The target was a Streptomyces protein containing a LexA repressor DNA-binding domain, and the sequence used may represent just one domain of it.

Target sequence: MHRVEHLTDIQERILRCIRQAIVDHGEAPTVREIGDAVGMSSRSSVHYQLVELEAKHAIVREPGRSRGIRLA

The site was largely helical, with some adjoining loop residues, and the binder was a nanobody.

Starting design: QVQLQESGGGLVQAGGSLRLSCTTSGFIFSFSDLSWFRQAPGEEREFVGAIYVLREIIDYADSVKGRFTISRDNAKNTFYLQMNSLKTEDTAVYYCAKRRFNSASRRSSEYAYWGQGTQVTVSS

On the target, one helical stretch presented Arg13, Arg16, Cys17, Gln20, Asp24 and His25, a loop carried Glu27 and Pro29, and another helix supplied Glu33, Asp36, Ala37 and Val38. The structures and binding effects described here, however reasonable, were computed and not measured.

The first round swapped leucine 54 to aspartate in the binder's CDR2, and the predicted effect was strongly negative. The leucine had rested against the target's Arg16, Cys17, Ala37 and Val38, with its backbone hydrogen-bonded to Arg13. The variant could not be placed reliably, probably because this largely nonpolar patch offers a carboxylate little in return for shedding its water.

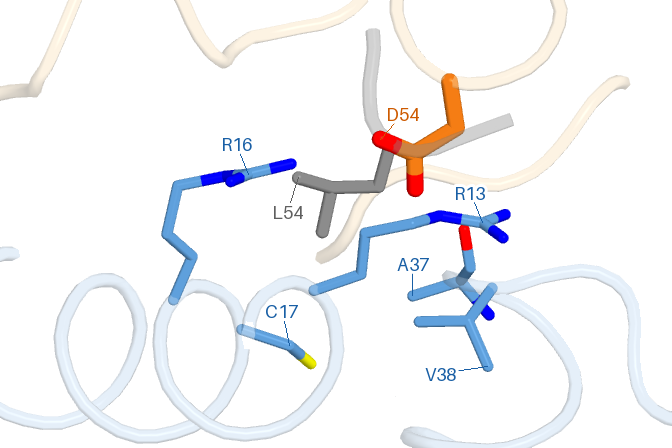
Leucine 54 to aspartate, with the old side chain gray, the new one orange, and target Arg13, Arg16, Cys17, Ala37 and Val38 blue. Each close-up shows one of several predicted models, with close polar atoms joined by dashes; the text follows the consensus of the predictions, so the two can differ.

Next, isoleucine 28 to tyrosine in CDR1, with lysine 98 to histidine and serine 103 to valine in CDR3, was predicted to diminish binding sharply. Ile28 had lain against the target's Val23 and Asp24, Lys98 had grazed Gln20 and His25, and Ser103 had met Asp36. No dependable complex emerged, and the swaps' separate effects stayed unknown.

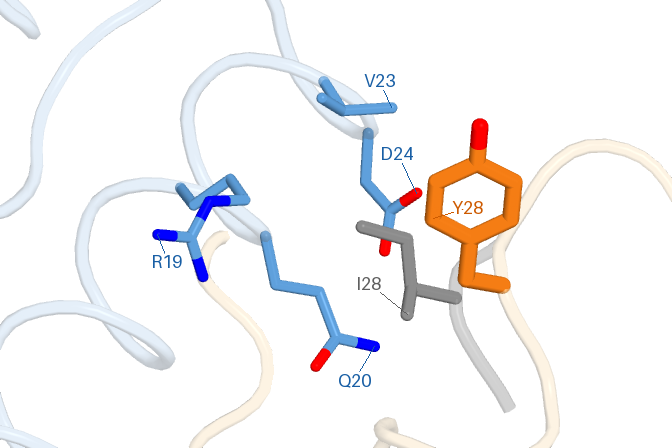
Isoleucine 28 to tyrosine beside target Arg19, Gln20, Val23 and Asp24.

A CDR3 variant combining lysine 98 to asparagine, arginine 100 to tyrosine and tyrosine 113 to phenylalanine was expected to be a much weaker binder. All three original residues had been near the target's His25, and Arg100 had formed a salt bridge with Glu27. Removing two positive charges near an acidic surface may have contributed to its uncertain placement.

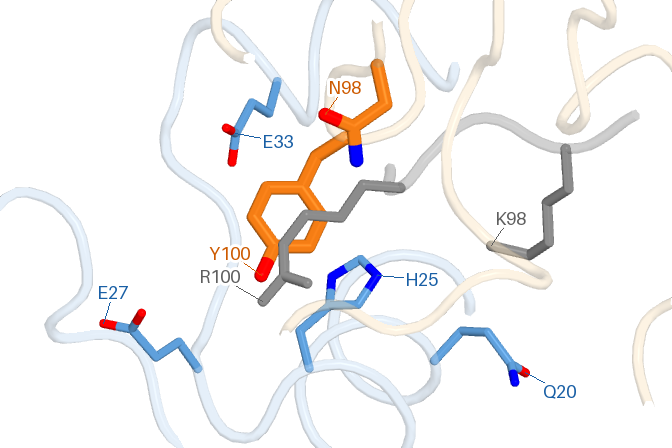
Arginine 100 to tyrosine and lysine 98 to asparagine near target Gln20, His25 and Glu27.

For glutamate 56 to glycine, phenylalanine 101 to glycine and alanine 104 to leucine, the predicted effect was heavily negative. The glycines removed both CDR2's salt bridge to target Arg13 and the CDR3 ring that had covered Ala21, His25 and Glu33. Either loss might explain the lack of a settled binding mode, while Ala104 had made no lasting contact.

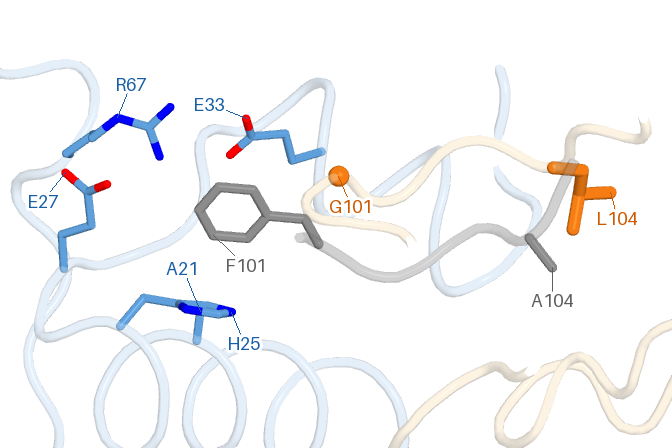
Phenylalanine 101 to glycine and alanine 104 to leucine, overlaid on the earlier pose near target Ala21, His25 and Glu33.

Swapping serine 32 to asparagine, arginine 100 to threonine and phenylalanine 101 to tyrosine was predicted to diminish binding greatly. Ser32 in CDR1 had only brushed the target's Gln20 and Asp24, whereas the other two had leaned on His25. Tyrosine keeps the ring but adds a hydroxyl that needs room and a partner, though the modelled complex was too doubtful to show whether that mattered.

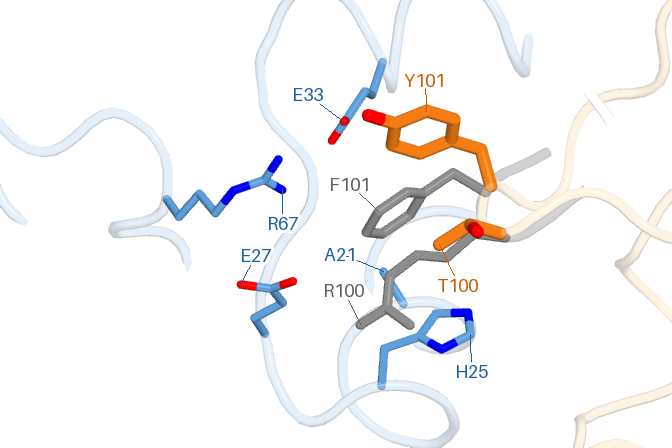
Phenylalanine 101 to tyrosine and arginine 100 to threonine, overlaid on the earlier pose near target His25, Glu27 and Glu33.

Arginine 55 to histidine, alone in CDR2, had a large negative predicted effect. The arginine had run along the target's Val38 and Gly39 and hydrogen-bonded to the backbone of Asp36. The variant found no clear seat, perhaps because a rigid ring close to the main chain fits poorly against this helix end.

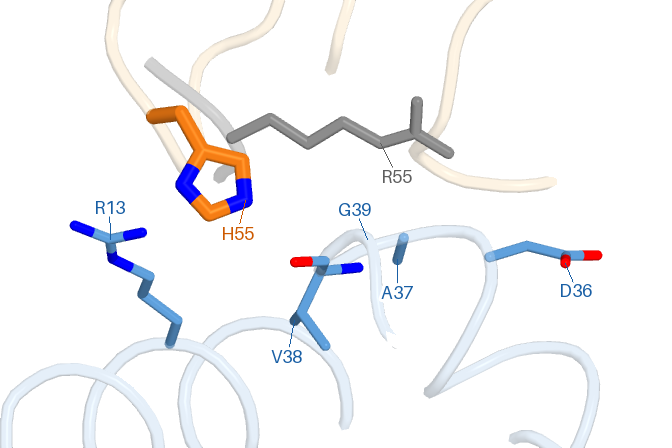
Arginine 55 to histidine, overlaid on the earlier pose beside target Asp36, Val38 and Gly39.

With leucine 54 to phenylalanine and phenylalanine 101 to tyrosine, the nanobody was expected to be a far weaker binder. Both swaps enlarged side chains already in contact, one at the target's Cys17 and Val38, the other at Ala21 and His25. Crowding was plausible, but no trustworthy arrangement was available to confirm it.

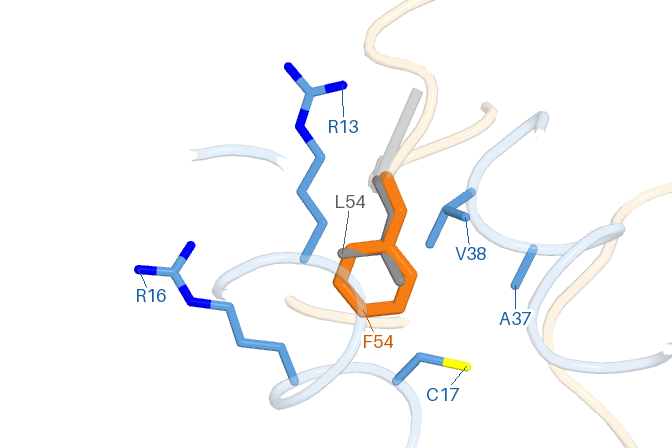
Leucine 54 to phenylalanine among target Arg16, Cys17, Ala37 and Val38.

Arginine 55 to alanine was predicted to boost binding greatly. The hydrogen bond to target Asp36 gave way to one between the backbones of binder Ala55 and target Ala37, while contact with Val38 remained. Nearby, the binder's Leu54 lost contact with Ala37 and Ser103 with Asp36, and its Glu56 lay against Arg13, close to the like charge of Asp9. Since histidine had also removed the arginine, the gain probably came from a small side chain letting the backbones meet. This became the working design.

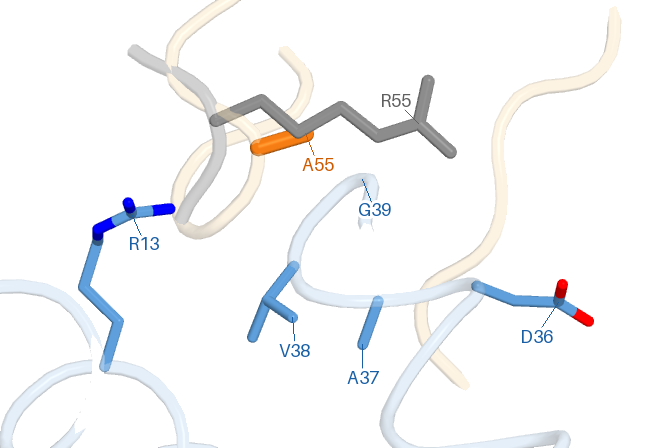
Arginine 55 to alanine beside target Asp36, Ala37, Val38 and Gly39.

The following round paired isoleucine 28 to threonine with arginine 100 to glutamine, and the predicted effect was positive. In the working design, Ile28 had touched the target's Arg19, Gln20 and Val23. Threonine gave that up, kept the backbone hydrogen bond to Asp24 and added a side-chain bond to it, as suits a hydroxyl beside a carboxylate. Gln100 only skimmed His25, which the arginine had held by packing and a backbone hydrogen bond. Elsewhere, the binder's Ser32 and Asn102 gained hydrogen bonds to Gln20, Ser103 returned to Asp36, and Phe101 left Ala21. Both swaps were kept, although neither could be credited alone.

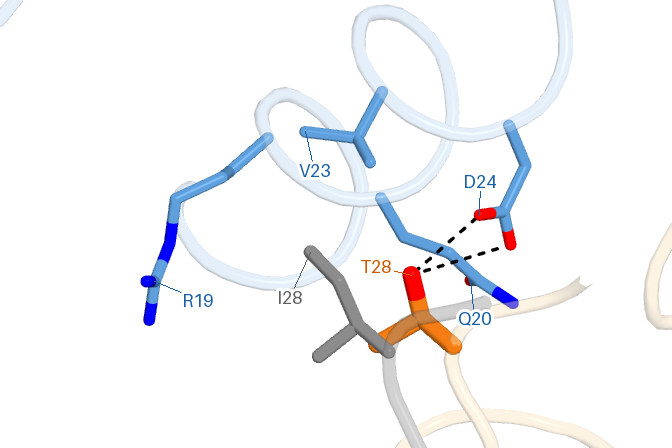
Isoleucine 28 to threonine beside target Arg19, Gln20, Val23 and Asp24.

Changing phenylalanine 31 to tryptophan in CDR1 was expected to give a much weaker binder. The phenyl ring had sat on the target's Arg16 and Gln20, a helical turn apart. The larger indole may not have fitted there, and the variant's position was unresolved.

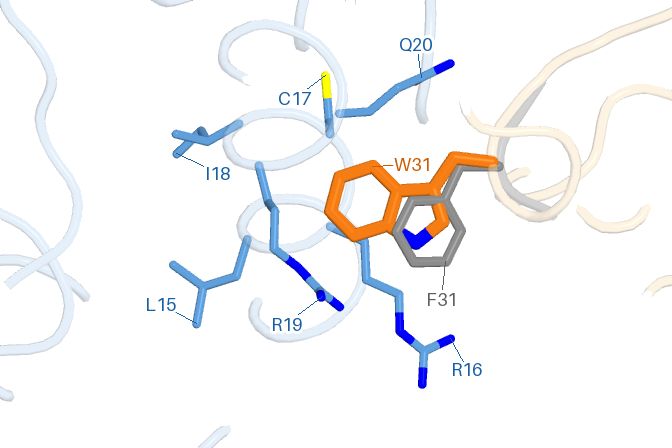
Phenylalanine 31 to tryptophan, overlaid on the earlier pose near target Arg16, Arg19 and Gln20.

Together, leucine 54 to valine and serine 103 to glycine were predicted to diminish binding severely. Leu54 had reached the target's Arg16, Cys17 and Val38, and Ser103 had touched Asp36. No convincing complex formed. The shorter valine may have underfilled its patch, though it was not tested alone.

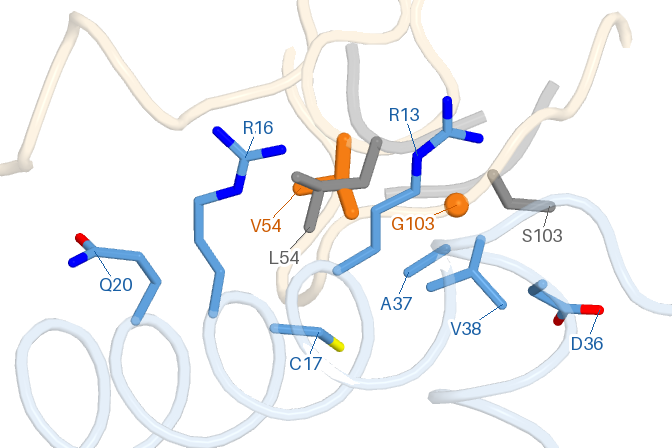
Leucine 54 to valine and serine 103 to glycine with target Arg16, Cys17, Asp36 and Val38.

Phenylalanine 27 to tryptophan, leucine 54 to threonine and phenylalanine 101 to isoleucine had a strongly negative predicted effect. Phe27 in CDR1 had scarcely reached the target's Asp24. The other swaps put beta-branched side chains where the binder met Cys17, Val38 and His25, possibly spoiling the fit, but the geometry was too uncertain to tell.

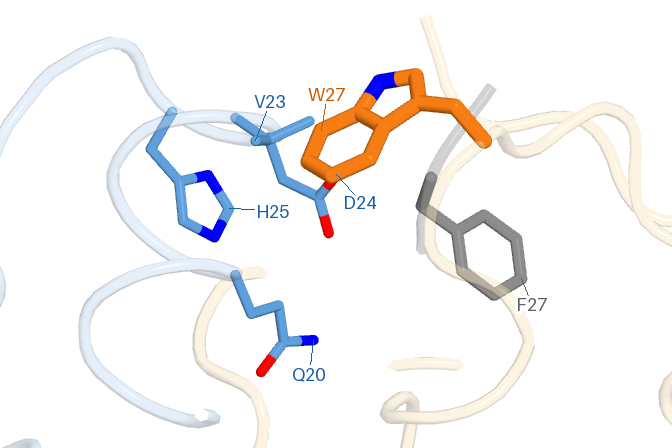
Phenylalanine 27 to tryptophan, overlaid on the earlier pose near target Val23, Asp24 and His25.

In CDR3, asparagine 102 to proline was predicted to diminish binding by a wide margin. Proline stayed against the target's Ala37 and reached Glu33, but lost the hydrogen bond to Gln20. The binder's Gln100 gained packing against His25 and Phe101 against Glu27 and Arg67, while Ser103 left Asp36. These mixed changes hardly explained so large a drop, although proline's constrained backbone may have strained the loop.

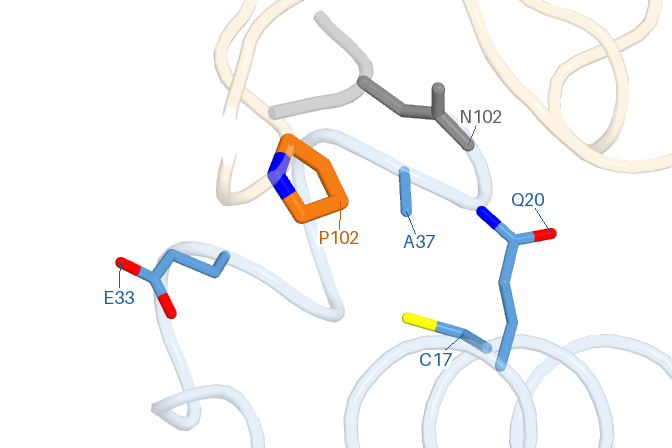
Asparagine 102 to proline among target Cys17, Gln20, Glu33 and Ala37.

At the same position, asparagine 102 to leucine was expected to make a far weaker binder. Leucine is roughly similar in shape but cannot hydrogen-bond to the target's Gln20. The variant lacked a well-defined placement, suggesting that this spot beside Ala37 preferred a polar amide.

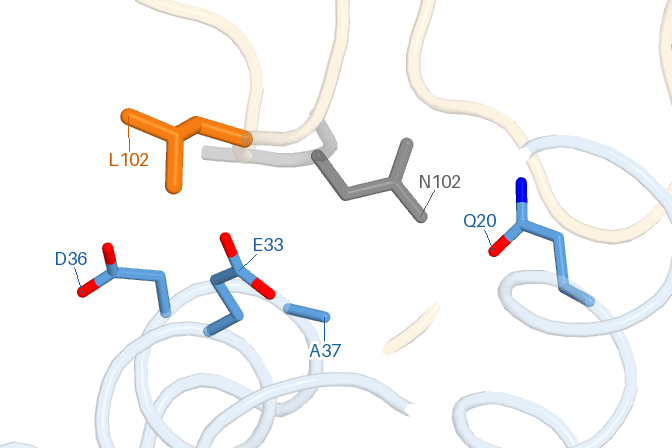
Asparagine 102 to leucine, overlaid on the earlier pose near target Gln20, Glu33 and Ala37.

When phenylalanine 27 to leucine accompanied leucine 54 to glutamine, the predicted effect was sharply negative. Phe27 had been marginal at the target's Asp24, so a polar amide facing Cys17 and Val38 seemed the likelier problem. With two swaps and no reliable structure, that remained an inference.

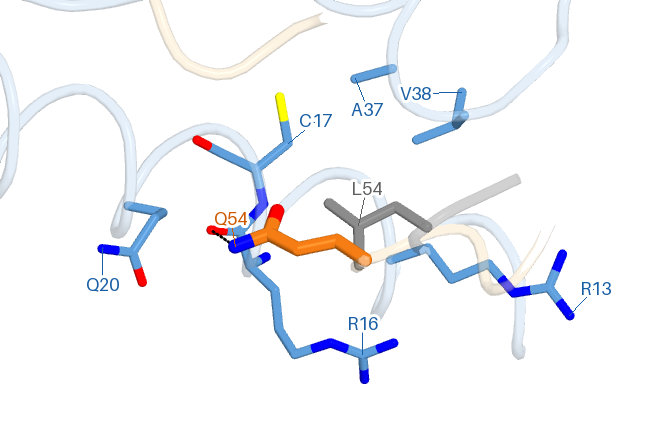
Leucine 54 to glutamine among target Arg16, Cys17, Ala37 and Val38.

A round combining phenylalanine 31 to leucine, serine 103 to glycine and serine 108 to alanine was expected to yield a stronger binder. Leu31 kept the ring's contacts with target Arg16 and Gln20, so aromaticity appeared unnecessary there. Gly103 only grazed Asp36 and Ala37, position 108 in CDR3 had no steady contact before or after, and the binder's Ser32 and Asn102 lost their hydrogen bonds to Gln20. The contacts did not account for the gain. All three swaps entered the working design.

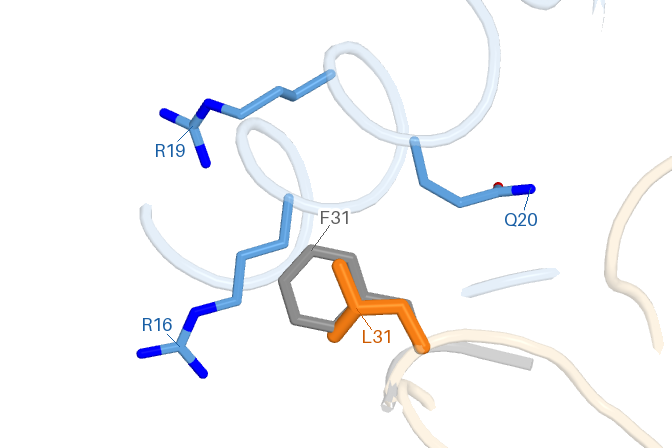
Phenylalanine 31 to leucine beside target Arg16, Arg19 and Gln20.

Leucine 54 to tryptophan was predicted to diminish binding drastically. The indole was probably too bulky for the space leucine had occupied among the target's Arg16, Cys17 and Val38, and no credible fit appeared. Hydrophobicity alone seemed insufficient.

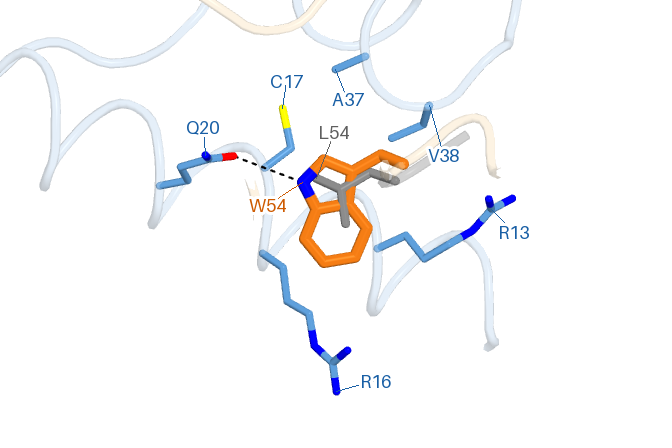
Leucine 54 to tryptophan among target Arg16, Cys17, Ala37 and Val38.

Asparagine 102 to leucine, now tried in the updated working design, had a large negative predicted effect. Here the asparagine had rested on the target's Ala37 without bonding to Gln20, yet the variant again could not be positioned securely. Loss of that bond was therefore unlikely to be the whole explanation, and asparagine may also have supported the loop's shape.

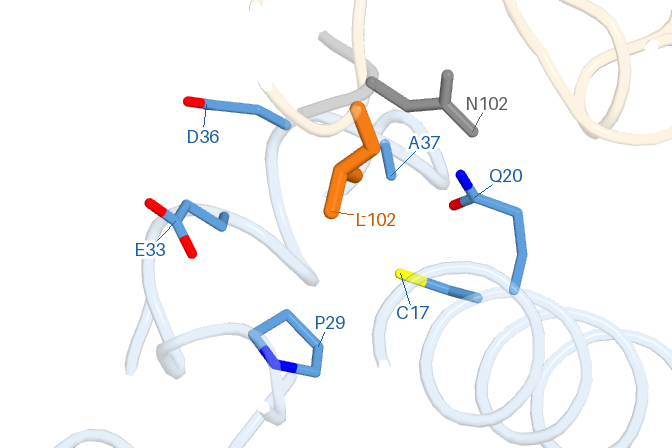
Asparagine 102 to leucine, overlaid on the earlier pose near target Cys17, Gln20, Glu33 and Ala37.

The variant carrying phenylalanine 101 to asparagine and asparagine 102 to isoleucine was expected to be a much weaker binder. By then Phe101 spanned the target's Ala21, His25, Pro29, Glu33 and Arg67, a surface that a small amide could hardly cover. Isoleucine also replaced the asparagine facing Ala37, and either swap might have left the complex as ill-defined as it was.

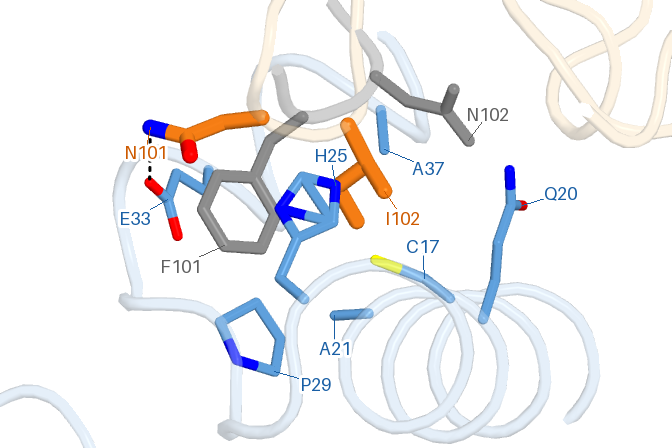
Phenylalanine 101 to asparagine and asparagine 102 to isoleucine near target Ala21, His25, Pro29, Glu33 and Ala37.

The best design overall carried Thr28, Leu31, Ala55, Gln100, Gly103 and Ala108. Its interface was modelled with confidence, and it was expected to be a far stronger binder than the start.

Final design: QVQLQESGGGLVQAGGSLRLSCTTSGFTFSLSDLSWFRQAPGEEREFVGAIYVLAEIIDYADSVKGRFTISRDNAKNTFYLQMNSLKTEDTAVYYCAKRQFNGASRRASEYAYWGQGTQVTVSS

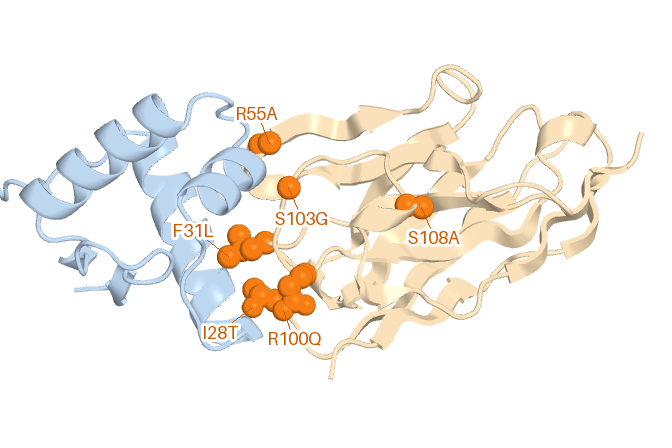
The whole final complex, with the target pale blue, the binder pale orange and the side chains that differ from the start as orange spheres.

Against this target, the predictions favored a binder with Leu54 on the Arg16, Cys17 and Val38 patch, followed by a small residue at 55 whose backbone could bond to Ala37. In CDR3 they favored Phe101 across the target surface around His25 and Asn102 against Ala37, with the backbone of Gln100 bonded to His25 and no need for a positive charge at that position. In CDR1, the preferred combinations put a small hydrogen-bond donor at 28, facing target Asp24, and a medium-sized hydrophobic residue at 31, on Arg16 and Gln20.

The predictions disfavored tryptophan at binder positions 31 and 54, aspartate at 54, histidine at 55, and proline or leucine at 102. Every variant that replaced Leu54, Phe101 or Asn102 ranked far lower, although Phe101 was never changed alone. On the whole, they favored keeping those three side chains and surrounding them with compact neighbors.